# Nanobody changes at the surface of a YppF family protein

The starting design was a nanobody (VHH) modelled against a YppF family protein from Bacillales. All structures were predicted, and every verdict on binding was computed from them rather than measured. Numbering runs sequentially along each chain, not by an antibody scheme.

Target: MNLEKLISQFIETKNRQPENADELLDFLQRSYLTGQVTLSQYQSLFRVLQDRGAKKPDYFNDETKTETMKA

Starting nanobody: QVQLQESGGGLVQPGGSLRLSCAASGSISTFLYMGWYRQDPGKGRELVALIFRSGGTNYAGSVKGRFTISRDNAKNTVYLEMSSLKPEDTAVYYCNATDLGSSSPFERFWGQGTQVTVSS

Predicted structure:
Amino acid sequence: MNLEKLISQFIETKNRQPENADELLDFLQRSYLTGQVTLSQYQSLFRVLQDRGAKKPDYFNDETKTETMKA
Amino acid sequence: QVQLQESGGGLVQPGGSLRLSCAASGSISTFLYMGWYRQDPGKGRELVALIFRSGGTNYAGSVKGRFTISRDNAKNTVYLEMSSLKPEDTAVYYCNATDLGSSSPFERFWGQGTQVTVSS
Repeated sequence: MNLEKLISQFIETKNRQPENADELLDFLQRSYLTGQVTLSQYQSLFRVLQDRGAKKPDYFNDETKTETMKA
Repeated sequence: QVQLQESGGGLVQPGGSLRLSCAASGSISTFLYMGWYRQDPGKGRELVALIFRSGGTNYAGSVKGRFTISRDNAKNTVYLEMSSLKPEDTAVYYCNATDLGSSSPFERFWGQGTQVTVSS
């Protein structure tokens, strides 16, 4: 599964283009939870969308995720 | 920075055909997808058709079998072939190009629109 296919599936489901990367991330997460995409596809697409859809402070992203995963 | 210019709109009888063109001021081969939207006065914008960089397409259910989207990368132009036109196809048609930005959500570029009127 690639980004074009994910967007195409979004359009077929929602009858509109995604407004932003957050909507597409939500759709991707639901697709993973319902078994429509593999873990590998989910992780690859999540990274692409997160990097382009997020304007978060760089100094907190990896530390927050690392702290959470370490727990 | 990319500019899009639609052309080919006009007045046509029901059952008629039109070809819309969307010429870009730069290369279209790098956009994630391009497509067409339409809008009646006072209403929201409706997706009509999309074409992806790979050539895959999506169509609104209301136009499937009647409209065909295509592109010519050498001419930096996307086309919408419309056939079996109905009065409900009357709208301003907008060209759109969409890509992923380097540090922001989707980058979208819109044309100014071209009027299509289907009437006796």

The nanobody's CDR1 and CDR2 lay along a target helix. Its Leu32, Tyr33, Leu50 and Phe52 together covered target Leu3, Glu4, Ile7, Ser8 and Ile11, while its Arg53, Ser54 and Asn58 supplied hydrogen bonds. In the following target loop, Gln17 hydrogen-bonded to nanobody Tyr33, Tyr37 and Arg108. From CDR3, Phe106 rested on that loop, and Leu100 reached target Leu3 and Arg52.

Each round changed the nanobody and compared the result with the reference, the best design up to that point.

## Round 1

The change was proline 105 to leucine, in CDR3, where the proline grazed target Asn20. The variant ranked better and became the reference. Leucine made no closer contact, but nanobody Ser104 gained a backbone hydrogen bond with target Ala21. Removing the proline ring probably let the loop settle against the target.

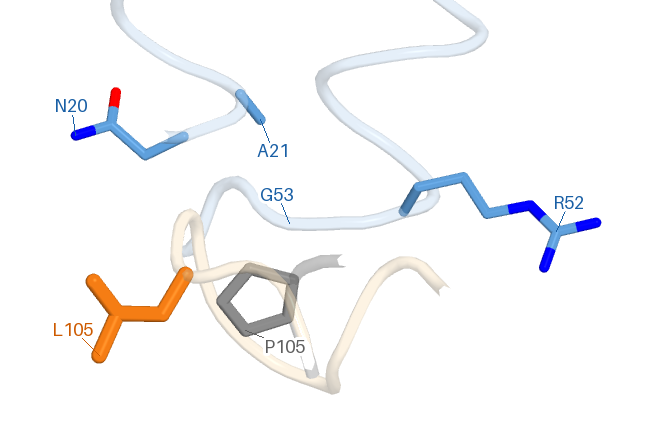
Proline 105 to leucine near target Asn20 and Ala21, with the old side chain gray, the new one orange and target residues blue. Each close-up shows one of several predicted models, with close polar atoms joined by dashes; only those that persist from model to model count as bonds in the text.

## Round 2

Three changes came together: asparagine 58 to histidine, threonine 98 to tyrosine and phenylalanine 106 to lysine. Asn58 had hydrogen-bonded to target Ser8 and touched Ile11, Thr98 had brushed Gln17, and Phe106 had covered Pro18 to Asn20.

Predicted binding diminished sharply. The complex could not be modelled with confidence, leaving no contacts to identify the responsible change.

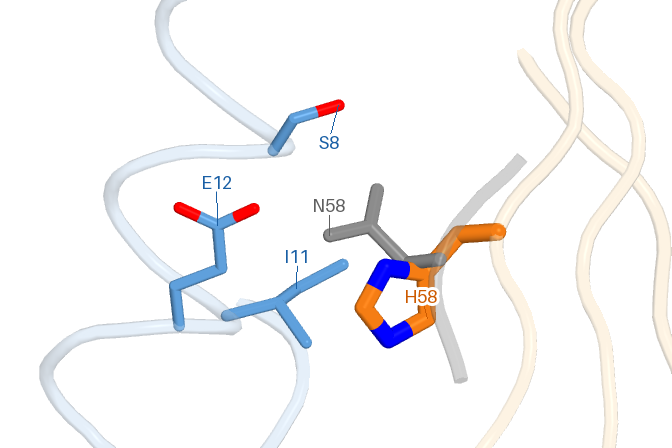
Asparagine 58 to histidine, with target Ser8, Ile11 and Glu12.

## Round 3

Leucine 100, which lay against target Leu3 and Arg52, was changed to phenylalanine. This was predicted to boost binding and was carried forward. The ring kept both partners, and its broader face plausibly fitted the leucine and the arginine's long side chain more fully.

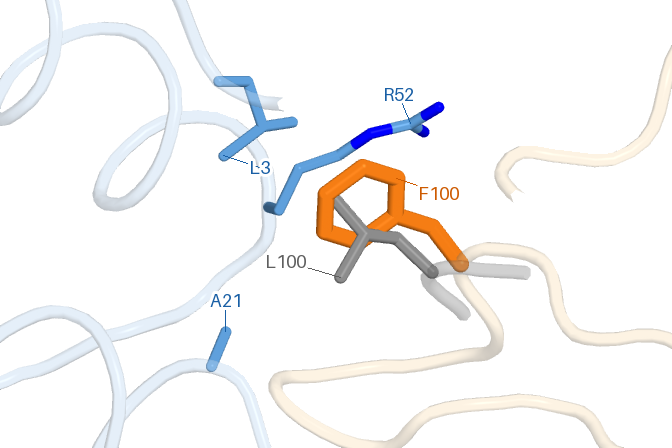
Leucine 100 to phenylalanine, with target Leu3, Ala21 and Arg52.

## Round 4

Glycine 56 in CDR2, which had no consistent target contact, was changed to arginine. The ranking hardly moved, and the reference stood. Arginine lay against target Lys5, a contact between like-charged residues that apparently added little.

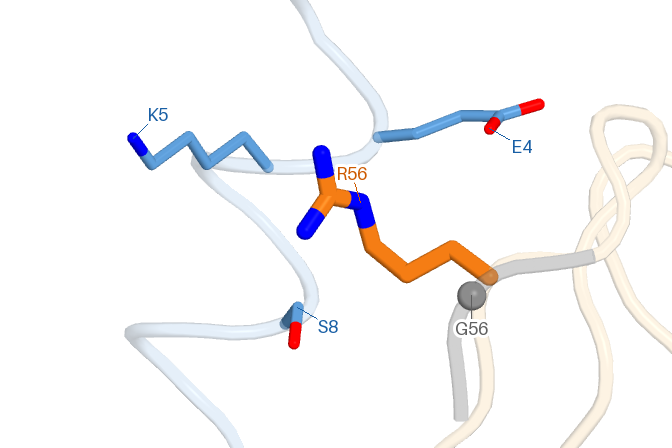
Glycine 56 to arginine, with target Glu4, Lys5 and Ser8.

## Round 5

The change was arginine 108 to asparagine. The CDR3 arginine had packed against target Gln17 and hydrogen-bonded to both it and the Pro18 backbone.

The variant ranked worse and was dropped. Asparagine kept only the Gln17 bond, and nanobody Tyr33 lost its own bond to that residue, although Phe106 gained contact with target Ala21. The thinner network around Gln17 may have mattered in this background.

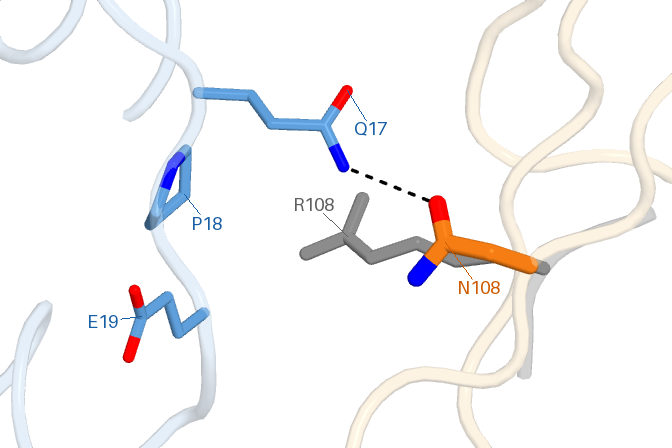
Arginine 108 to asparagine, with target Gln17, Pro18 and Glu19.

## Round 6

Leucine 50, a CDR2 residue resting on target Ile11, was changed to tyrosine. Binding was predicted to diminish. Tyrosine kept that contact and hydrogen-bonded to target Ser8, but nanobody Asn58 lost its packing on both residues and its bond to the Ser8 backbone. The larger ring seems to have crowded out a useful neighbour.

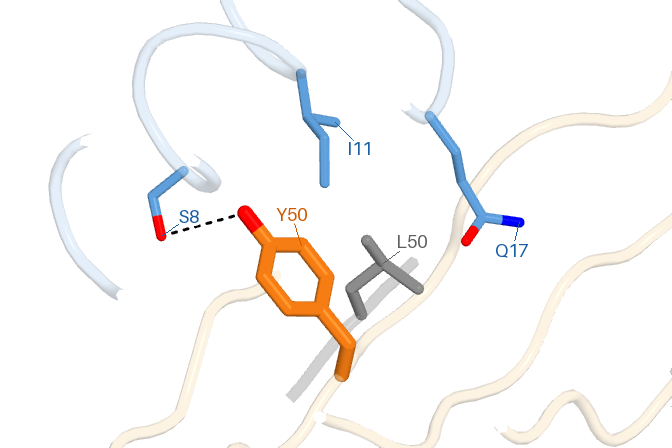
Leucine 50 to tyrosine, with target Ser8, Ile11 and Gln17.

## Round 7

This round combined phenylalanine 52 to tyrosine, serine 104 to lysine and phenylalanine 106 to leucine. Phe52 had covered target Glu4, Ile7 and Ser8, Ser104 had bonded to Ala21 and Asp22, and Phe106 had spanned Pro18 to Asn20.

The design ranked far worse. Tyr52 kept the same partners, and Lys104 formed a salt bridge with target Asp22, but Leu106 no longer reached Asn20. Nanobody Asn58 and Arg108 also lost hydrogen bonds. These scattered losses presumably outweighed the new charge pair.

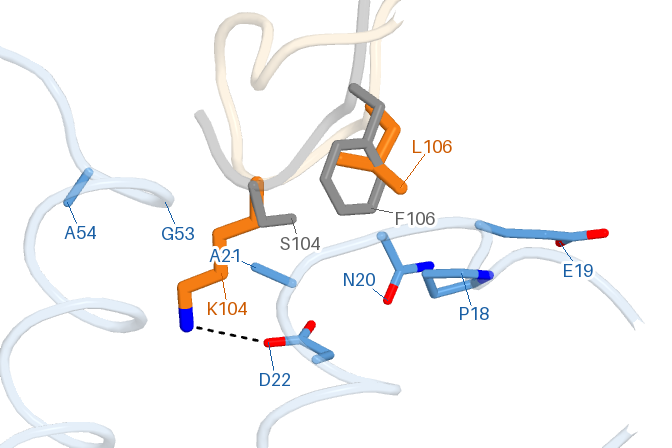
Serine 104 to lysine and phenylalanine 106 to leucine, with target Pro18 to Asp22.

## Round 8

The changes were phenylalanine 100 to leucine, serine 104 to glycine and arginine 108 to serine. The old residues had contacted target Leu3 and Arg52, Ala21 and Asp22, and Gln17 and Pro18, respectively.

Predicted binding was essentially unchanged, so none was kept. Leu100 and Gly104 both made backbone-mediated bonds to target Arg52, while Ser108 only skimmed Gln17. Gains and losses may have cancelled.

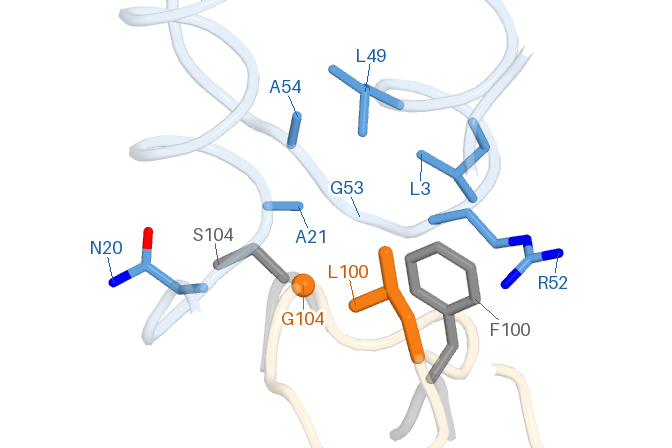
Serine 104 to glycine and phenylalanine 100 to leucine, with target Leu3, Ala21 and Arg52.

## Round 9

Arginine 108, with its bonds to target Gln17 and Pro18, was changed to lysine. The result ranked below the reference. Lysine preserved both bonds and the positive charge, so the local contacts did not explain the decline. Elsewhere, nanobody Phe106 gained contacts, while Asn58 lost its hold on target Ile11 and the Ser8 backbone.

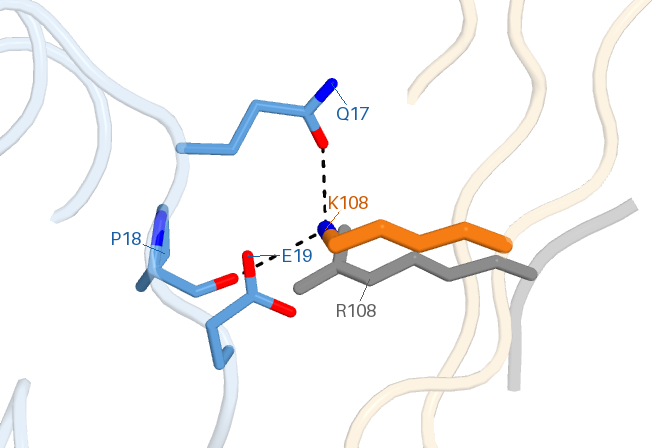
Arginine 108 to lysine, with target Gln17, Pro18 and Glu19.

## Round 10

The round joined arginine 53 to histidine, asparagine 58 to phenylalanine and phenylalanine 106 to asparagine. Arg53 had made a backbone bond to target Glu4, Asn58 had bonded to Ser8, and Phe106 had lain on Pro18 to Asn20.

A large drop in binding was predicted, and the nanobody shifted on the target. His53 scarcely met Glu4, Phe58 packed against Ile11 and Glu12 without hydrogen bonding, and Asn106 had no lasting contact. Weakening both the helix and loop contacts probably caused the shift.

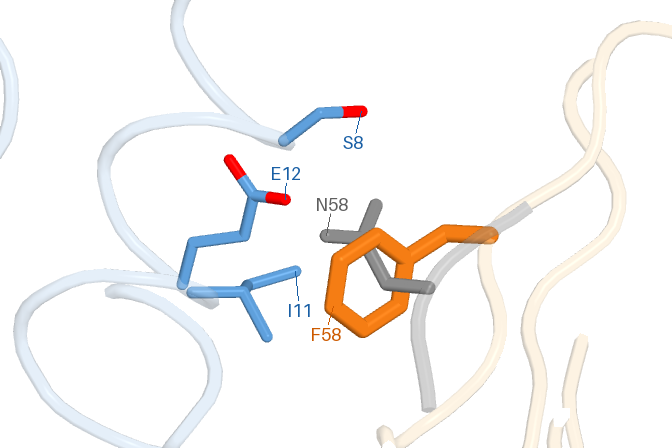
Asparagine 58 to phenylalanine, with target Ser8, Ile11 and Glu12.

## Round 11

The changes were threonine 57 to serine, phenylalanine 100 to arginine and serine 103 to asparagine. Thr57 had no regular partner, Phe100 had packed against target Leu3 and Arg52, and Ser103 had grazed Arg52 and Gly53.

This variant ranked much worse. Arg100 placed a positive charge beside target Arg52, and nanobody Ser104 lost its bonds to target Ala21 and Asp22. Ser57 and Asn103 made no steady contacts. Repulsion was a likely cause, though not isolated.

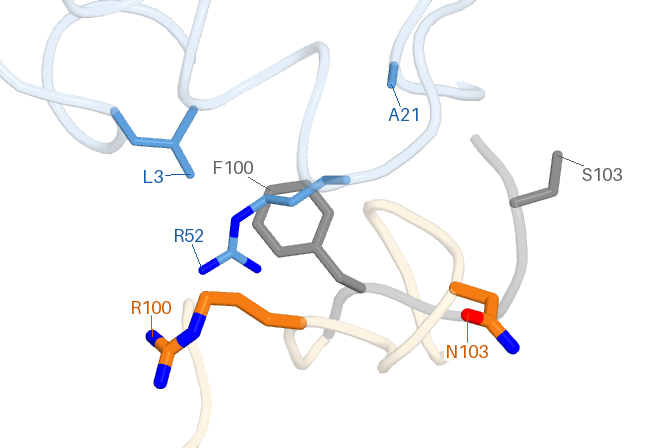
Phenylalanine 100 to arginine and serine 103 to asparagine, with target Leu3, Ala21 and Arg52.

## Round 12

This round made leucine 32 to methionine, leucine 50 to isoleucine and serine 104 to glycine. The leucines had touched target Ile7 and Ile11, respectively, and the serine had bonded to Ala21 and Asp22.

The combination was predicted to boost binding and became the reference. Met32 reached target Leu3 as well as Ile7, whereas Ile50 eased away from Ile11. Gly104 made backbone bonds with target Ala21 and Arg52, and nanobody Phe100 added contacts with Ala21 and Leu49 plus a backbone bond to Arg52. Glycine may have let CDR3 sit closer, but the changes shared the credit.

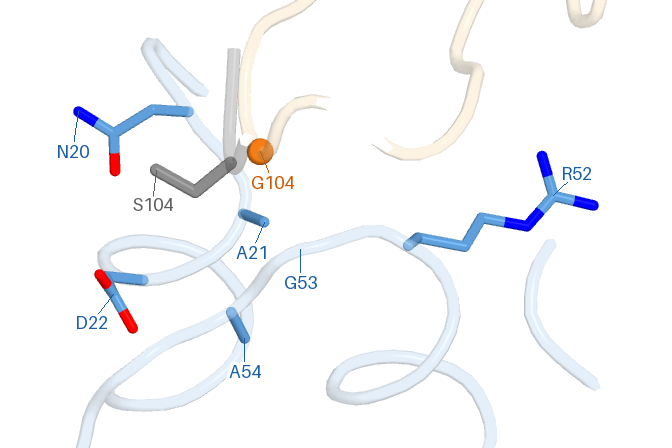
Serine 104 to glycine, with target Ala21, Asp22 and Arg52.

## Round 13

The changes were arginine 53 to tyrosine, asparagine 58 to aspartate and threonine 98 to isoleucine. In the reference, Arg53 just touched target Glu4, while Asn58 and Thr98 hydrogen-bonded to Ser8 and Gln17, respectively.

The ranking fell steeply, and no reliable placement emerged. Neither the aspartate nor the isoleucine side chain can normally donate a hydrogen bond, which offered a possible but untested explanation.

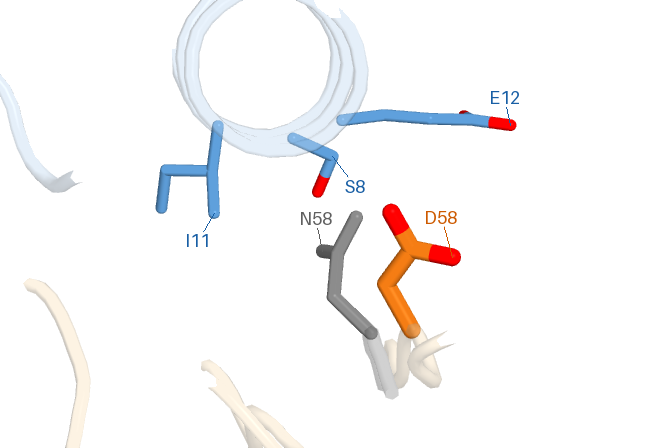
Asparagine 58 to aspartate, with target Ser8, Ile11 and Glu12.

## Round 14

Serine 29 in CDR1, which did not consistently touch the target, was changed to asparagine. It ranked level with the reference and was not kept. Asparagine also stayed clear of the target, and new contacts from nanobody Phe100 and Phe106 to target Leu24 brought no evident benefit.

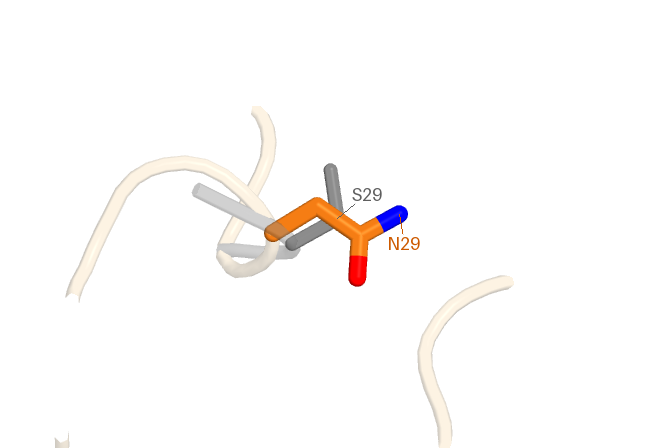
Serine 29 to asparagine, with no target residue near enough to draw.

## Round 15

The change was tyrosine 33 to histidine. The tyrosine had packed against target Ile7 and Gln17 and hydrogen-bonded to the latter. Predicted binding diminished. Histidine kept the bond but lost the packing, and nanobody Met32, Tyr37 and Ser54 each lost a contact. The larger ring evidently offered more than a hydrogen bond.

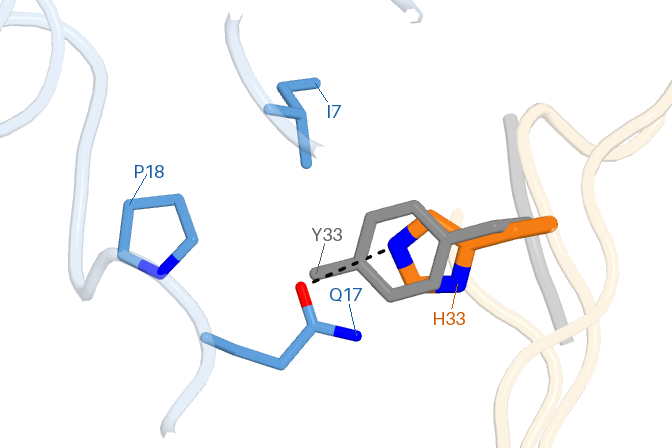
Tyrosine 33 to histidine, with target Ile7, Gln17 and Pro18.

## Round 16

This round combined glycine 56 to arginine, threonine 57 to leucine and arginine 108 to asparagine. Only Arg108 had steady target contacts, with Gln17 and Pro18.

The variant ranked better and replaced the reference. Arg56 formed a salt bridge with target Glu4 and lay along Lys5 and Ser8, while Leu57 brushed Ser8. Asn108 kept a Gln17 bond, and nanobody Phe106 gained contact with target Ile7 and a backbone bond with Glu19.

Alone in an earlier background, Arg56 had been neutral and Asn108 unfavorable. The salt bridge, absent then, may have contributed, but no single change could be credited.

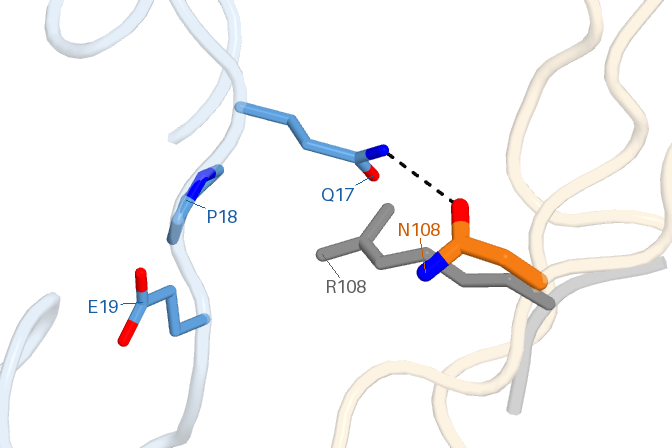
Arginine 108 to asparagine, with target Gln17, Pro18 and Glu19.

## Round 17

Phenylalanine 100 was changed to tyrosine. It had packed among target Leu3, Ala21, Leu49 and Arg52, with a backbone bond to the last. The design ranked worse. Tyrosine lost both leucine contacts and the bond, suggesting that its hydroxyl fitted poorly in this largely nonpolar site.

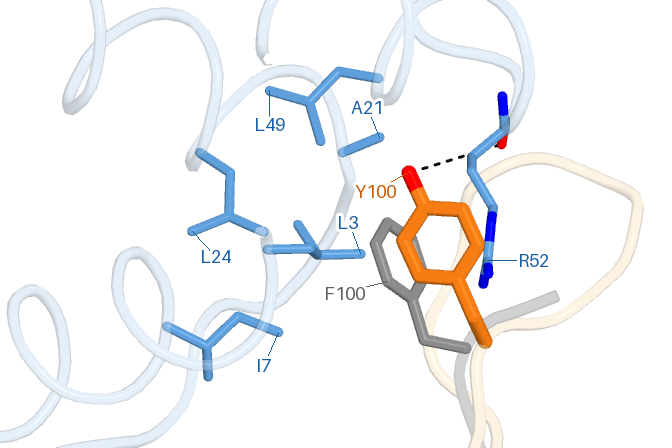
Phenylalanine 100 to tyrosine, with target Leu3, Ala21, Leu49 and Arg52.

## Round 18

The changes were arginine 53 to lysine, serine 103 to glycine and phenylalanine 106 to tyrosine. Arg53 had grazed target Glu4, and Ser103 had grazed Arg52 and Gly53. Phe106 had covered Ile7 and Pro18 to Asn20, with a backbone bond to Glu19.

Binding was predicted to diminish greatly. Lys53 made a backbone bond to target Glu4, and Gly103 remained peripheral, but Tyr106 retained only Pro18. That loss was the likeliest cause, although it was not tested separately.

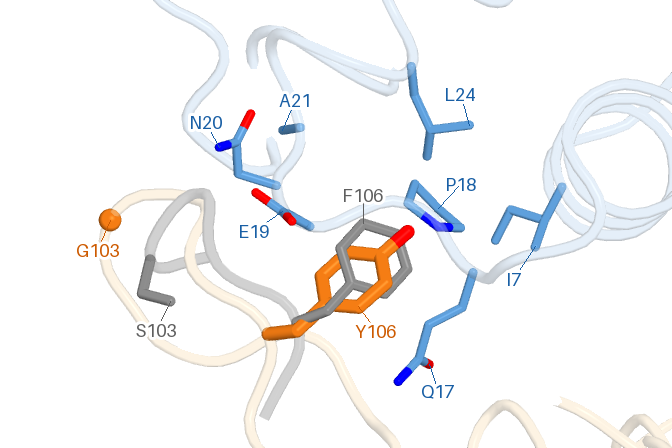
Phenylalanine 106 to tyrosine and serine 103 to glycine, with target Ile7 and Pro18 to Asn20.

## The best design and what the target favors

The best design came from round 16. It ranked far better than the start and had a confidently predicted interface. Its new residues were Met32, Ile50, Arg56, Leu57, Phe100, Gly104, Leu105 and Asn108.

Final nanobody: QVQLQESGGGLVQPGGSLRLSCAASGSISTFMYMGWYRQDPGKGRELVAIIFRSGRLNYAGSVKGRFTISRDNAKNTVYLEMSSLKPEDTAVYYCNATDFGSSGLFENFWGQGTQVTVSS

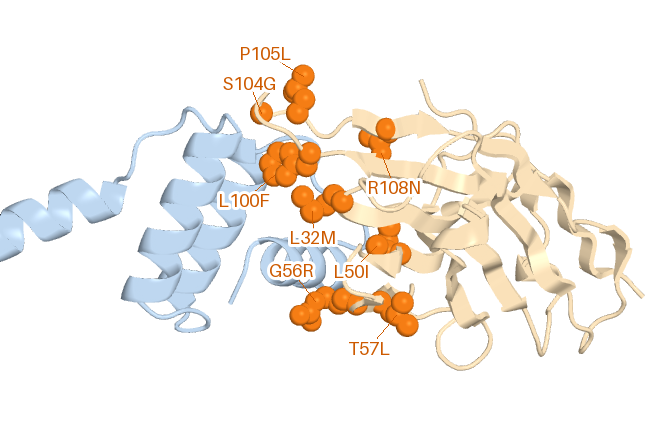
The final complex, with the target pale blue, the nanobody pale orange and side chains that differ from the start as orange spheres.

Along the target helix, the predictions favored nanobody Tyr33 and Phe52 over Ile7, with a compact aliphatic residue at position 50 leaving room for Asn58 to bond to Ser8. Nanobody Arg56 and Lys64 paired with target Glu4 and Glu12. Target Gln17 drew hydrogen bonds from nanobody Tyr33, Tyr37, Thr98 and Asn108, with the preference at 108 apparently depending on context.

In CDR3, the predictions favored phenylalanine at 100, among target Leu3, Ala21, Leu49 and Arg52, and at 106, over Ile7 and Pro18 to Asn20. Between them, glycine at 104 and leucine in place of proline at 105 accompanied backbone bonding to the target.

They disfavored tyrosine at 50 or 100, histidine at 33 and, probably, positive charge at 100. Every variant that replaced Asn58 or Phe106 ranked far worse, always alongside other changes, so the predictions favored leaving both in place.